Engineer: The target is a VCBS repeat-containing protein from the Telluria group, possibly a single domain of it, and the binder is a nanobody.

Target: MHFPVIGALRIMDKRGEHLLVLTRNADLSPSRPKSPRIEHIDLVAYYYDRREGGWTTTWTIRDSVDCPGLDAAADFFTAAVSFTDLNGDGRAEVTVPYRLFCGGGIEPSTVKVILRDGATKLAIRGESTVRLPGEEPFGGEHRYDKALLQPANATFKRHLDQIWLKVSVDTRR

Starting design: QVQLVESGGGLVQAGGSLRLSCAASGSISDFFYQGWYRQAPGKQRELVAAISSSGKTIYADSVKGRFTLSRDNAKNTVYLQMNSLKPEDTAVYYCNVNLDSNYWGQGTQVTVSS

Folding the sequences together gives this model.
Amino acid sequence: MHFPVIGALRIMDKRGEHLLVLTRNADLSPSRPKSPRIEHIDLVAYYYDRREGGWTTTWTIRDSVDCPGLDAAADFFTAAVSFTDLNGDGRAEVTVPYRLFCGGGIEPSTVKVILRDGATKLAIRGESTVRLPGEEPFGGEHRYDKALLQPANATFKRHLDQIWLKVSVDTRR
Amino acid sequence: QVQLVESGGGLVQAGGSLRLSCAASGSISDFFYQGWYRQAPGKQRELVAAISSSGKTIYADSVKGRFTLSRDNAKNTVYLQMNSLKPEDTAVYYCNVNLDSNYWGQGTQVTVSS
């Protein structure tokens, strides 16, 4: 692990013990040396299998935002992380929702809901819906990885749709 | 990997007009949003105008009524028509698009003399 840890979740499935570690690293702005701001953030999720004597990395989810001259934000929606067995094979699917933001005001965030099932990766990708008091909402466009639209993945798609609804609305006061 | 080509900047007297163009290397109908930011020396970069994939526009309060954002899907180009220019509009103007991440142009200088 190379970045600051912001969350760790331990699970057991039929294949053993696993650890999900969420990391976030923020870089201060070179463009304003007297009043630095965060203009770059890295998010990395590491998934480990427990082996004798330690932990072995199985996969990672890595993303970043580069936001020169503006304010960056990026977070995992840790409370919406899920561990499921939707296909009944005893191996947990892990769903990791997160956001990336680059802006100076009311811009939408980029929102991604990533499912991992071993080597398989399926996602909803889009932008948050921004709701302001007394205003029409805006943003909220999203797309599915093409595999999610296949009938065989309908259960995964329903799960990801539910998580998208939990994390994609940005209500501001 | 999105490539953006900006044009249309220059020097203009107060009250004048300029039209900025940002041509993209992909279909602009695929972007979640596209638009323009600007940065004056010593200041934070700020949003000027943006258009979502559904066609909704937002403008900074300082440019409402003077600037108009439009797009030409056939040319994969977004335009910023800047009318009634003021010295305060002097800045480097950057094209920005969002597809799977944010992509930025190299910037074009706009200078408004009094």

How does the nanobody sit?

Analyst: All structures here are models, so every effect on binding is a prediction, not a measurement. Numbering is sequential along each chain, with no antibody scheme.

In CDR1, F32 lies against target G126, E127 and E141 through R143, and the D30 backbone hydrogen-bonds to R143. K56 in CDR2 meets target P137 and F138, while N98 and D100 in CDR3 bond to target T110 and K112. The framework participates too: Y37, R45 and W104 gather around target L70, Y37 and L47 meet target E107, and Q44 bonds to target R37 and D71.

Engineer: What does D30→T/F32→Y/I58→V/L99→K do?

Analyst: Predicted affinity is much lower. The mutant has no reliable placement, so its contacts cannot be read. F32 has a broad footprint that an added hydroxyl might disturb, but any of the four substitutions could be responsible. The starting design remains the incumbent, the best so far.

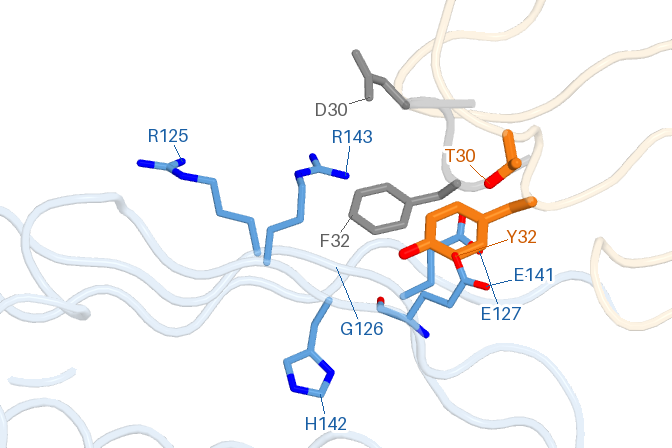
F32→Y and D30→T near target G126, E127 and R143, with old side chains gray, new ones orange and target residues blue. Throughout, dashed lines are the polar contacts of just the one model drawn; some don't hold up in repeat predictions, and the text doesn't count them.

Engineer: And I58→M, in CDR2?

Analyst: It is predicted to be neutral. Isoleucine only grazes target I106, whereas the longer methionine reaches target F138, and binder S54 gains a hydrogen bond to target E141. The extra contact brings no clear advantage, so the incumbent stays.

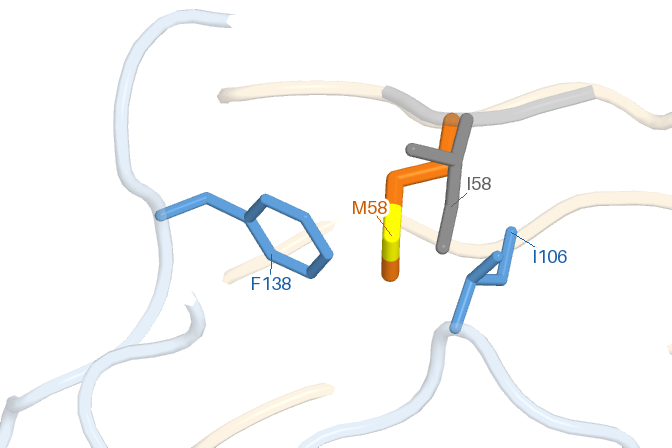
I58→M beside target I106 and F138.

Engineer: What about Y33→R, in CDR1?

Analyst: Computed binding goes up sharply. Tyrosine hardly reaches target C102 and E127. Arginine forms a salt bridge with E127, hydrogen-bonds to the target's P108 backbone and lies against P108 and F138. Its long chain and positive tip appear to suit a site that mixes nonpolar surface with an acid. Binder S53 and S54 also gain bonds to target E141. This mutant becomes the incumbent.

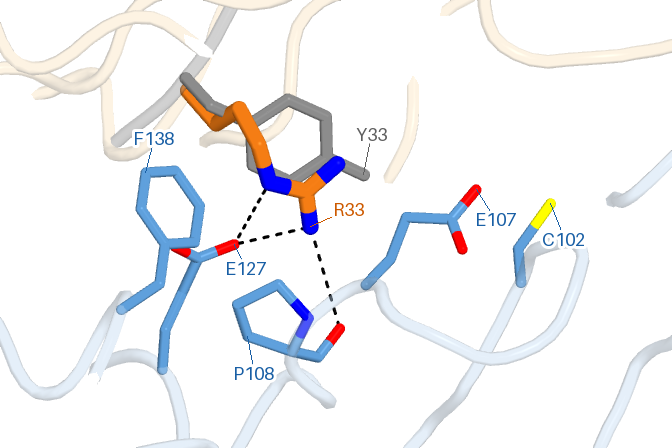
Y33→R among target P108, E127 and F138.

Engineer: How does S54→R/K56→W compare with that?

Analyst: Predicted affinity is about the same. R54 rests against target E141 without serine's hydrogen bonds. W56 keeps lysine's contact with target F138, adds P108 and G139, and bonds to E141. However, binder R33 and S52 lose F138, so gains and losses may cancel. Neither substitution is kept.

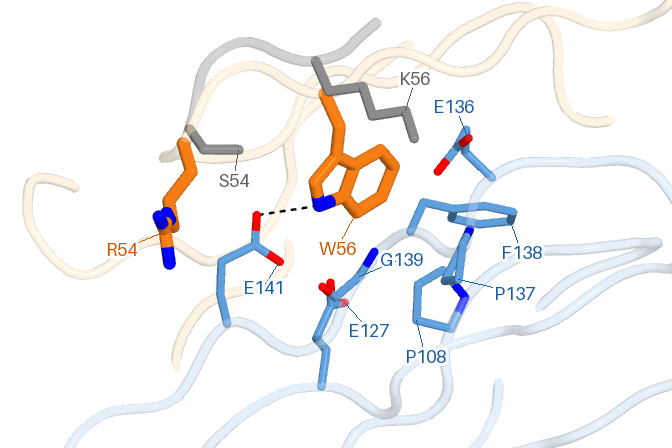
K56→W and S54→R near target P108, F138 and E141.

Engineer: What happens with D30→N/R33→D/K56→H/N98→D?

Analyst: The combination is predicted to be strongly deleterious, and the model settles on no trustworthy arrangement. Positions 33 and 98 both become acidic, and repulsion from target E127 is a plausible cause, though nothing isolates it. The incumbent stands.

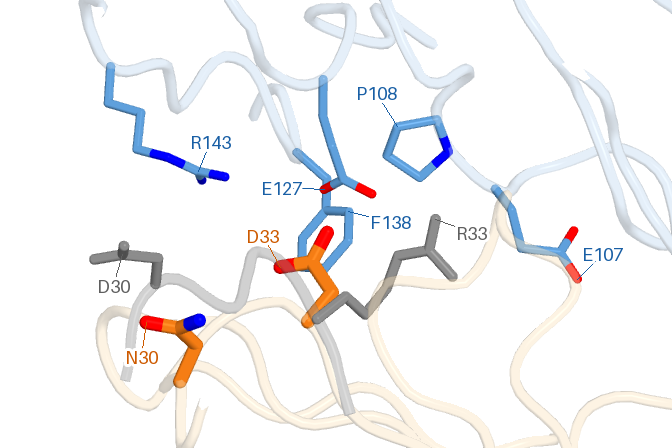
R33→D and D30→N, with the mutant laid onto the earlier design's pose, near target P108, E127 and R143.

Engineer: And S52→D/S53→Q/S54→A/I58→F, all in CDR2?

Analyst: Computed binding is essentially unchanged. Positions 52 and 58 leave target F138, and 53 and 54 give up their hydrogen bonds to target E141. Binder R33 also loses its contact with F138 and its bond to target P108. The contacts do not explain why so much loss is tolerated. The incumbent is retained.

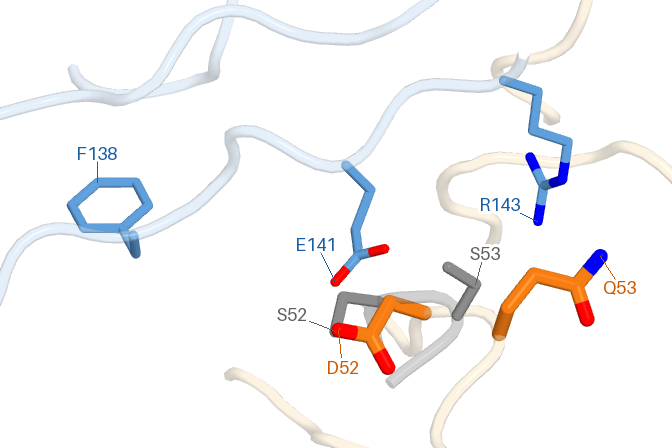
S53→Q and S52→D near target F138, E141 and R143.

Engineer: What does D30→Y/R33→M/S54→Y/D100→E give?

Analyst: Predicted affinity is far lower. Methionine still touches target F138 but cannot form arginine's salt bridge with E127. Positions 30, 54 and 100 trade hydrogen bonds for simple contact with target R143, E141 and R125, respectively. Losing the charge at 33 is a likely contributor, though the other substitutions may share the cost. None is kept.

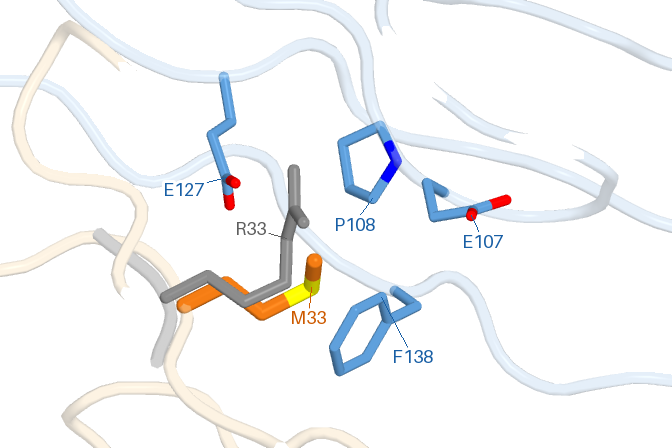
R33→M near target P108, E127 and F138.

Engineer: How about D30→G/K56→R?

Analyst: This pair is predicted to be neutral. Glycine preserves the hydrogen bond to target R143, which comes from the binder's backbone and needs no side chain. R56 stays against target F138 and adds bonds to the E136 and P137 backbone, with no evident net gain. The incumbent holds.

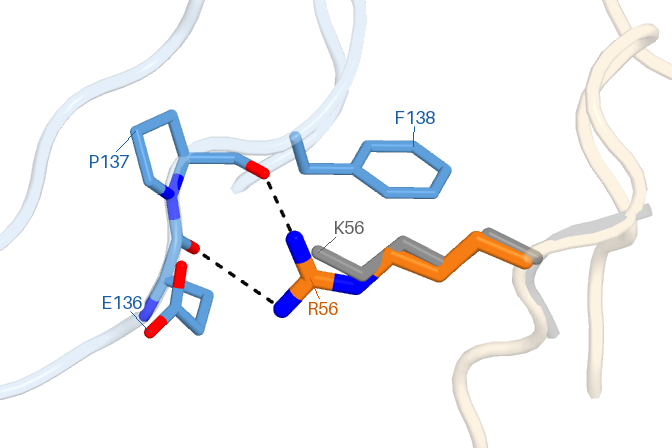
K56→R beside target E136, P137 and F138.

Engineer: And I58→L/N102→H?

Analyst: The pair is predicted to be beneficial. In the incumbent, I58 touches target F138; leucine touches both F138 and I106, and binder L47 now reaches I106 too. H102 in CDR3 only brushes target C102, much as asparagine does. The contacts suggest a better hydrophobic fit at 58, but the two effects are not separated. Both substitutions enter the new incumbent.

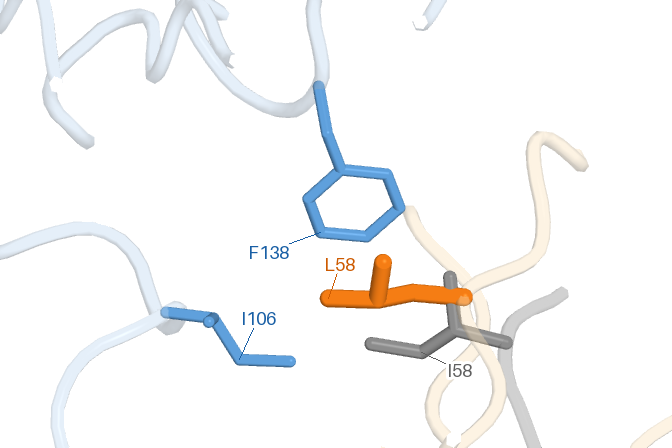
I58→L with target I106 and F138.

Engineer: What follows from F32→K/H102→Y?

Analyst: Computed binding goes down. Y102 makes extensive new contact with target V65, L100, F101 and C102, and bonds to T110. But K32 holds nothing steadily, where phenylalanine covers target R125 through E127 and E141 through R143. Binder D30 also loses its bond to R143. Vacating that patch probably outweighs what tyrosine adds, and the incumbent stays.

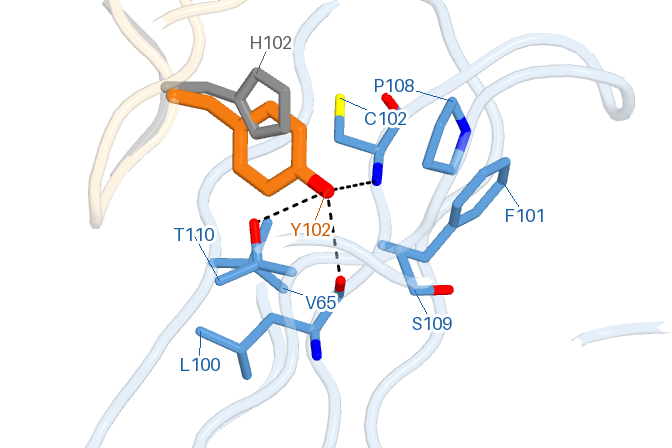
H102→Y near target V65, L100, F101, C102 and T110.

Engineer: What about R33→T/S54→R?

Analyst: Predicted affinity is lower. Threonine hydrogen-bonds to target E127 and touches F138, but lacks the salt bridge and no longer reaches P108. R54 swaps serine's hydrogen bonds for a salt bridge with target E141. Since S54→R also appears in a neutral mutant, suspicion falls mainly on position 33. The pair is dropped.

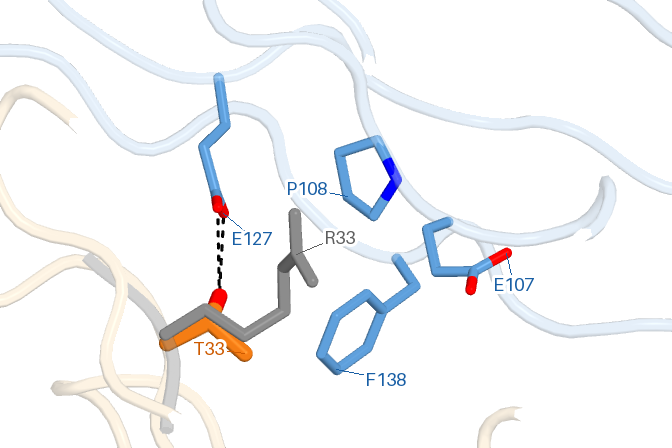
R33→T near target P108, E127 and F138.

Engineer: And N98→K alone, in CDR3?

Analyst: Computed binding holds level. The incumbent's asparagine hydrogen-bonds to target T110 and E127; lysine keeps the first bond and turns the second into a salt bridge. Binder F32 meanwhile loses target R125 and H142. A new charge pair is evidently no guarantee of a gain, and the incumbent is unchanged.

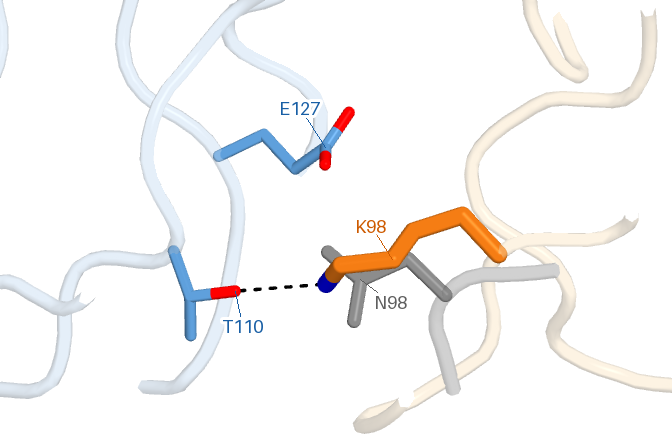
N98→K with target T110 and E127.

Engineer: Does S52→T/N98→K behave differently?

Analyst: It too is predicted to be neutral. K98 makes the same bonds. T52 keeps serine's contact with target F138 and rests against E141 without the hydrogen bond. The extra methyl group seems tolerated, but the mutant does not displace the incumbent.

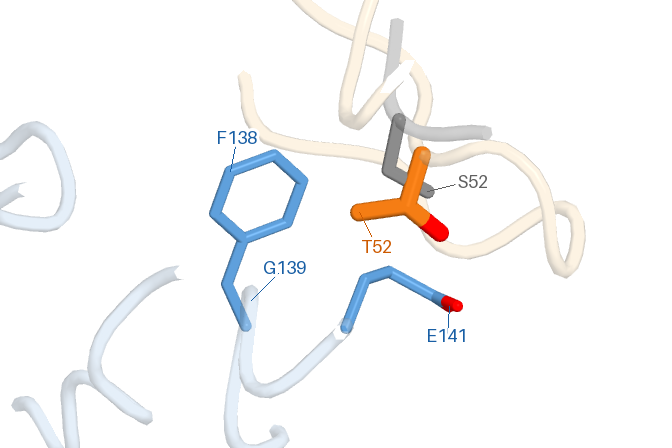
S52→T near target F138, G139 and E141.

Engineer: What does F32→T do?

Analyst: That substitution is predicted to be deleterious. Of the patch beneath the phenylalanine, threonine touches only target E127. This single change supports the inference that a broad, nonpolar ring suits the site, even among charged neighbors, whose side chains have nonpolar stretches too. F32 stays.

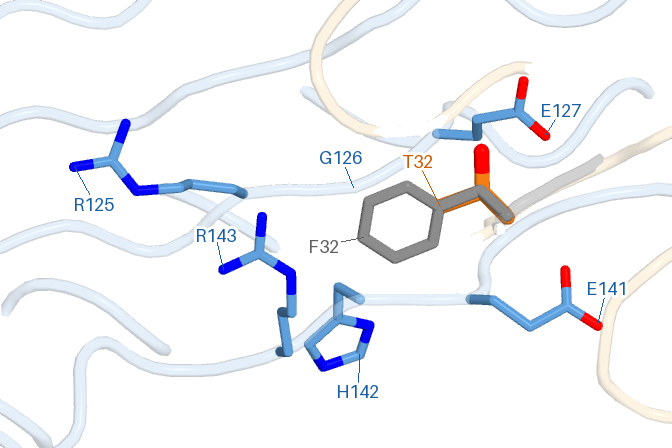
F32→T near target R125 through E127 and E141 through R143.

Engineer: And S52→P?

Analyst: Computed binding goes down. Proline loses serine's contacts with target F138 and E141, and binder R33, Y37 and L47 each lose a contact too. Aspartate here also disengages, yet in a neutral mutant, so proline's rigid backbone may be the difficulty, perhaps by reshaping CDR2. The incumbent keeps serine.

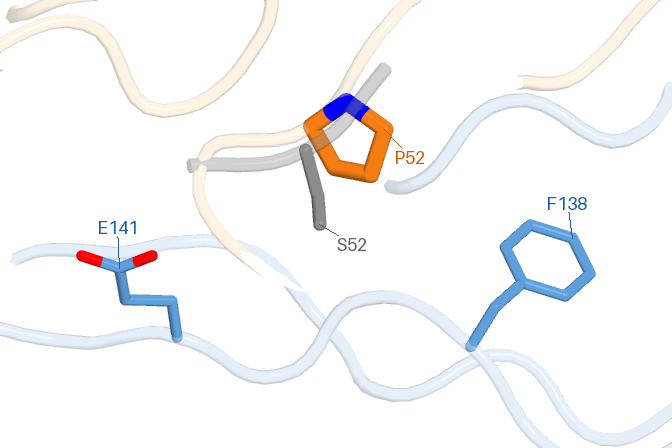
S52→P near target F138 and E141.

Engineer: How does D30→G/S54→D/N98→K/S101→V fare?

Analyst: Predicted affinity is higher. G30 retains the backbone bond to target R143, and K98 bonds to target T110 and pairs with E127. Binder L47 gains a backbone bond with target G104. Yet D54 replaces hydrogen bonds to target E141 with a nearby like charge, and position 101 has no stable contact before or after. With N98→K neutral alone, the contacts leave the gain largely unexplained. All four pass into the new incumbent.

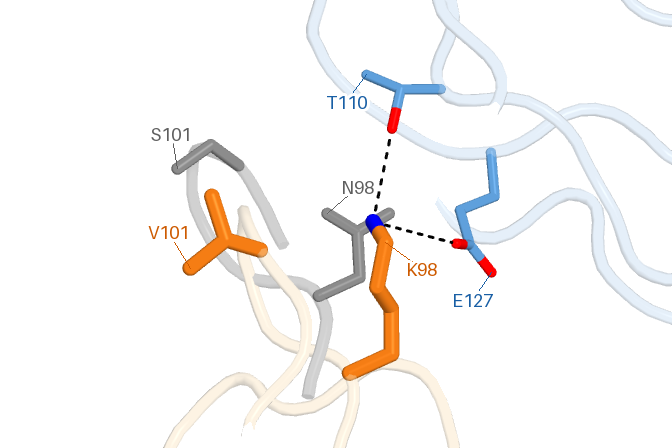
N98→K and S101→V, with target T110 and E127.

Engineer: And F31→Q/R33→K/A50→N/I51→T?

Analyst: Computed binding goes down steeply. Lysine keeps the salt bridge with target E127 but loses arginine's contacts with E107, P108 and F138. Positions 31, 50 and 51 lose their faint contacts, and binder F32 leaves target G126 and E127. Charge alone may be insufficient at 33, although three hydrophobic residues also turn polar and could unsettle the loops. The incumbent stays.

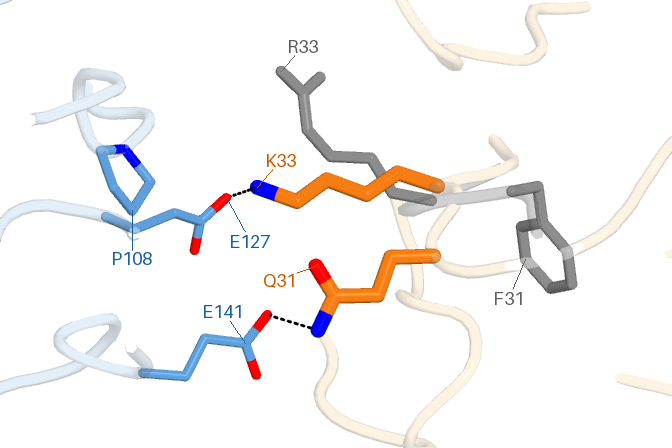
R33→K and F31→Q, with the old binder laid onto the new pose, near target P108, E127 and E141.

Engineer: Which design is best overall?

Analyst: The incumbent, carrying D30→G/Y33→R/S54→D/I58→L/N98→K/S101→V/N102→H. Its predicted affinity is much higher than the starting design's, and its interface is modeled with confidence.

Final design: QVQLVESGGGLVQAGGSLRLSCAASGSISGFFRQGWYRQAPGKQRELVAAISSDGKTLYADSVKGRFTLSRDNAKNTVYLQMNSLKPEDTAVYYCNVKLDVHYWGQGTQVTVSS

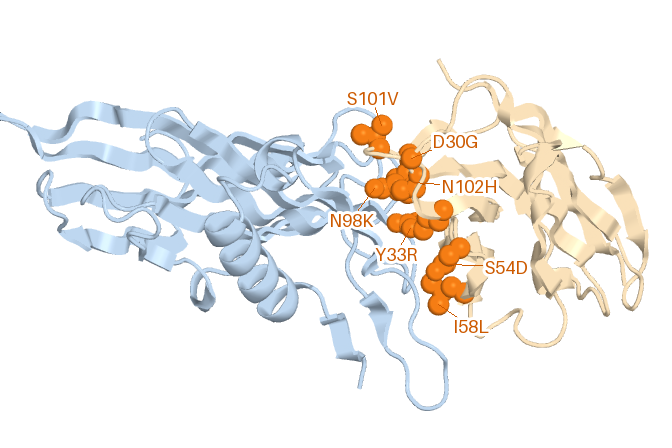
The whole final complex, with the target pale blue, the binder pale orange and side chains that differ from the start as orange spheres.

Engineer: So what does this target want from a binder?

Analyst: The predictions most clearly favor two CDR1 residues: phenylalanine at 32, spread over target G126, E127, E141 and R143, and arginine at 33, pairing with target E127 while reaching P108 and F138. Leucine at 58 suits target I106 and F138, though its gain comes together with histidine at 102. Position 98 accepts asparagine or lysine as a donor to target T110 and E127, and glycine suffices at 30. Framework Y37, Q44, R45, L47 and W104 hold the region around target L70 and E107, but no substitution tests them.

Positions 53, 54 and 56 appear permissive. The predictions argue against a small or charged residue at 32 and proline at 52, and every mutant that replaces R33 does worse, albeit alongside other substitutions. Extra contacts elsewhere often leave computed binding level, so preserving F32 and R33 comes first.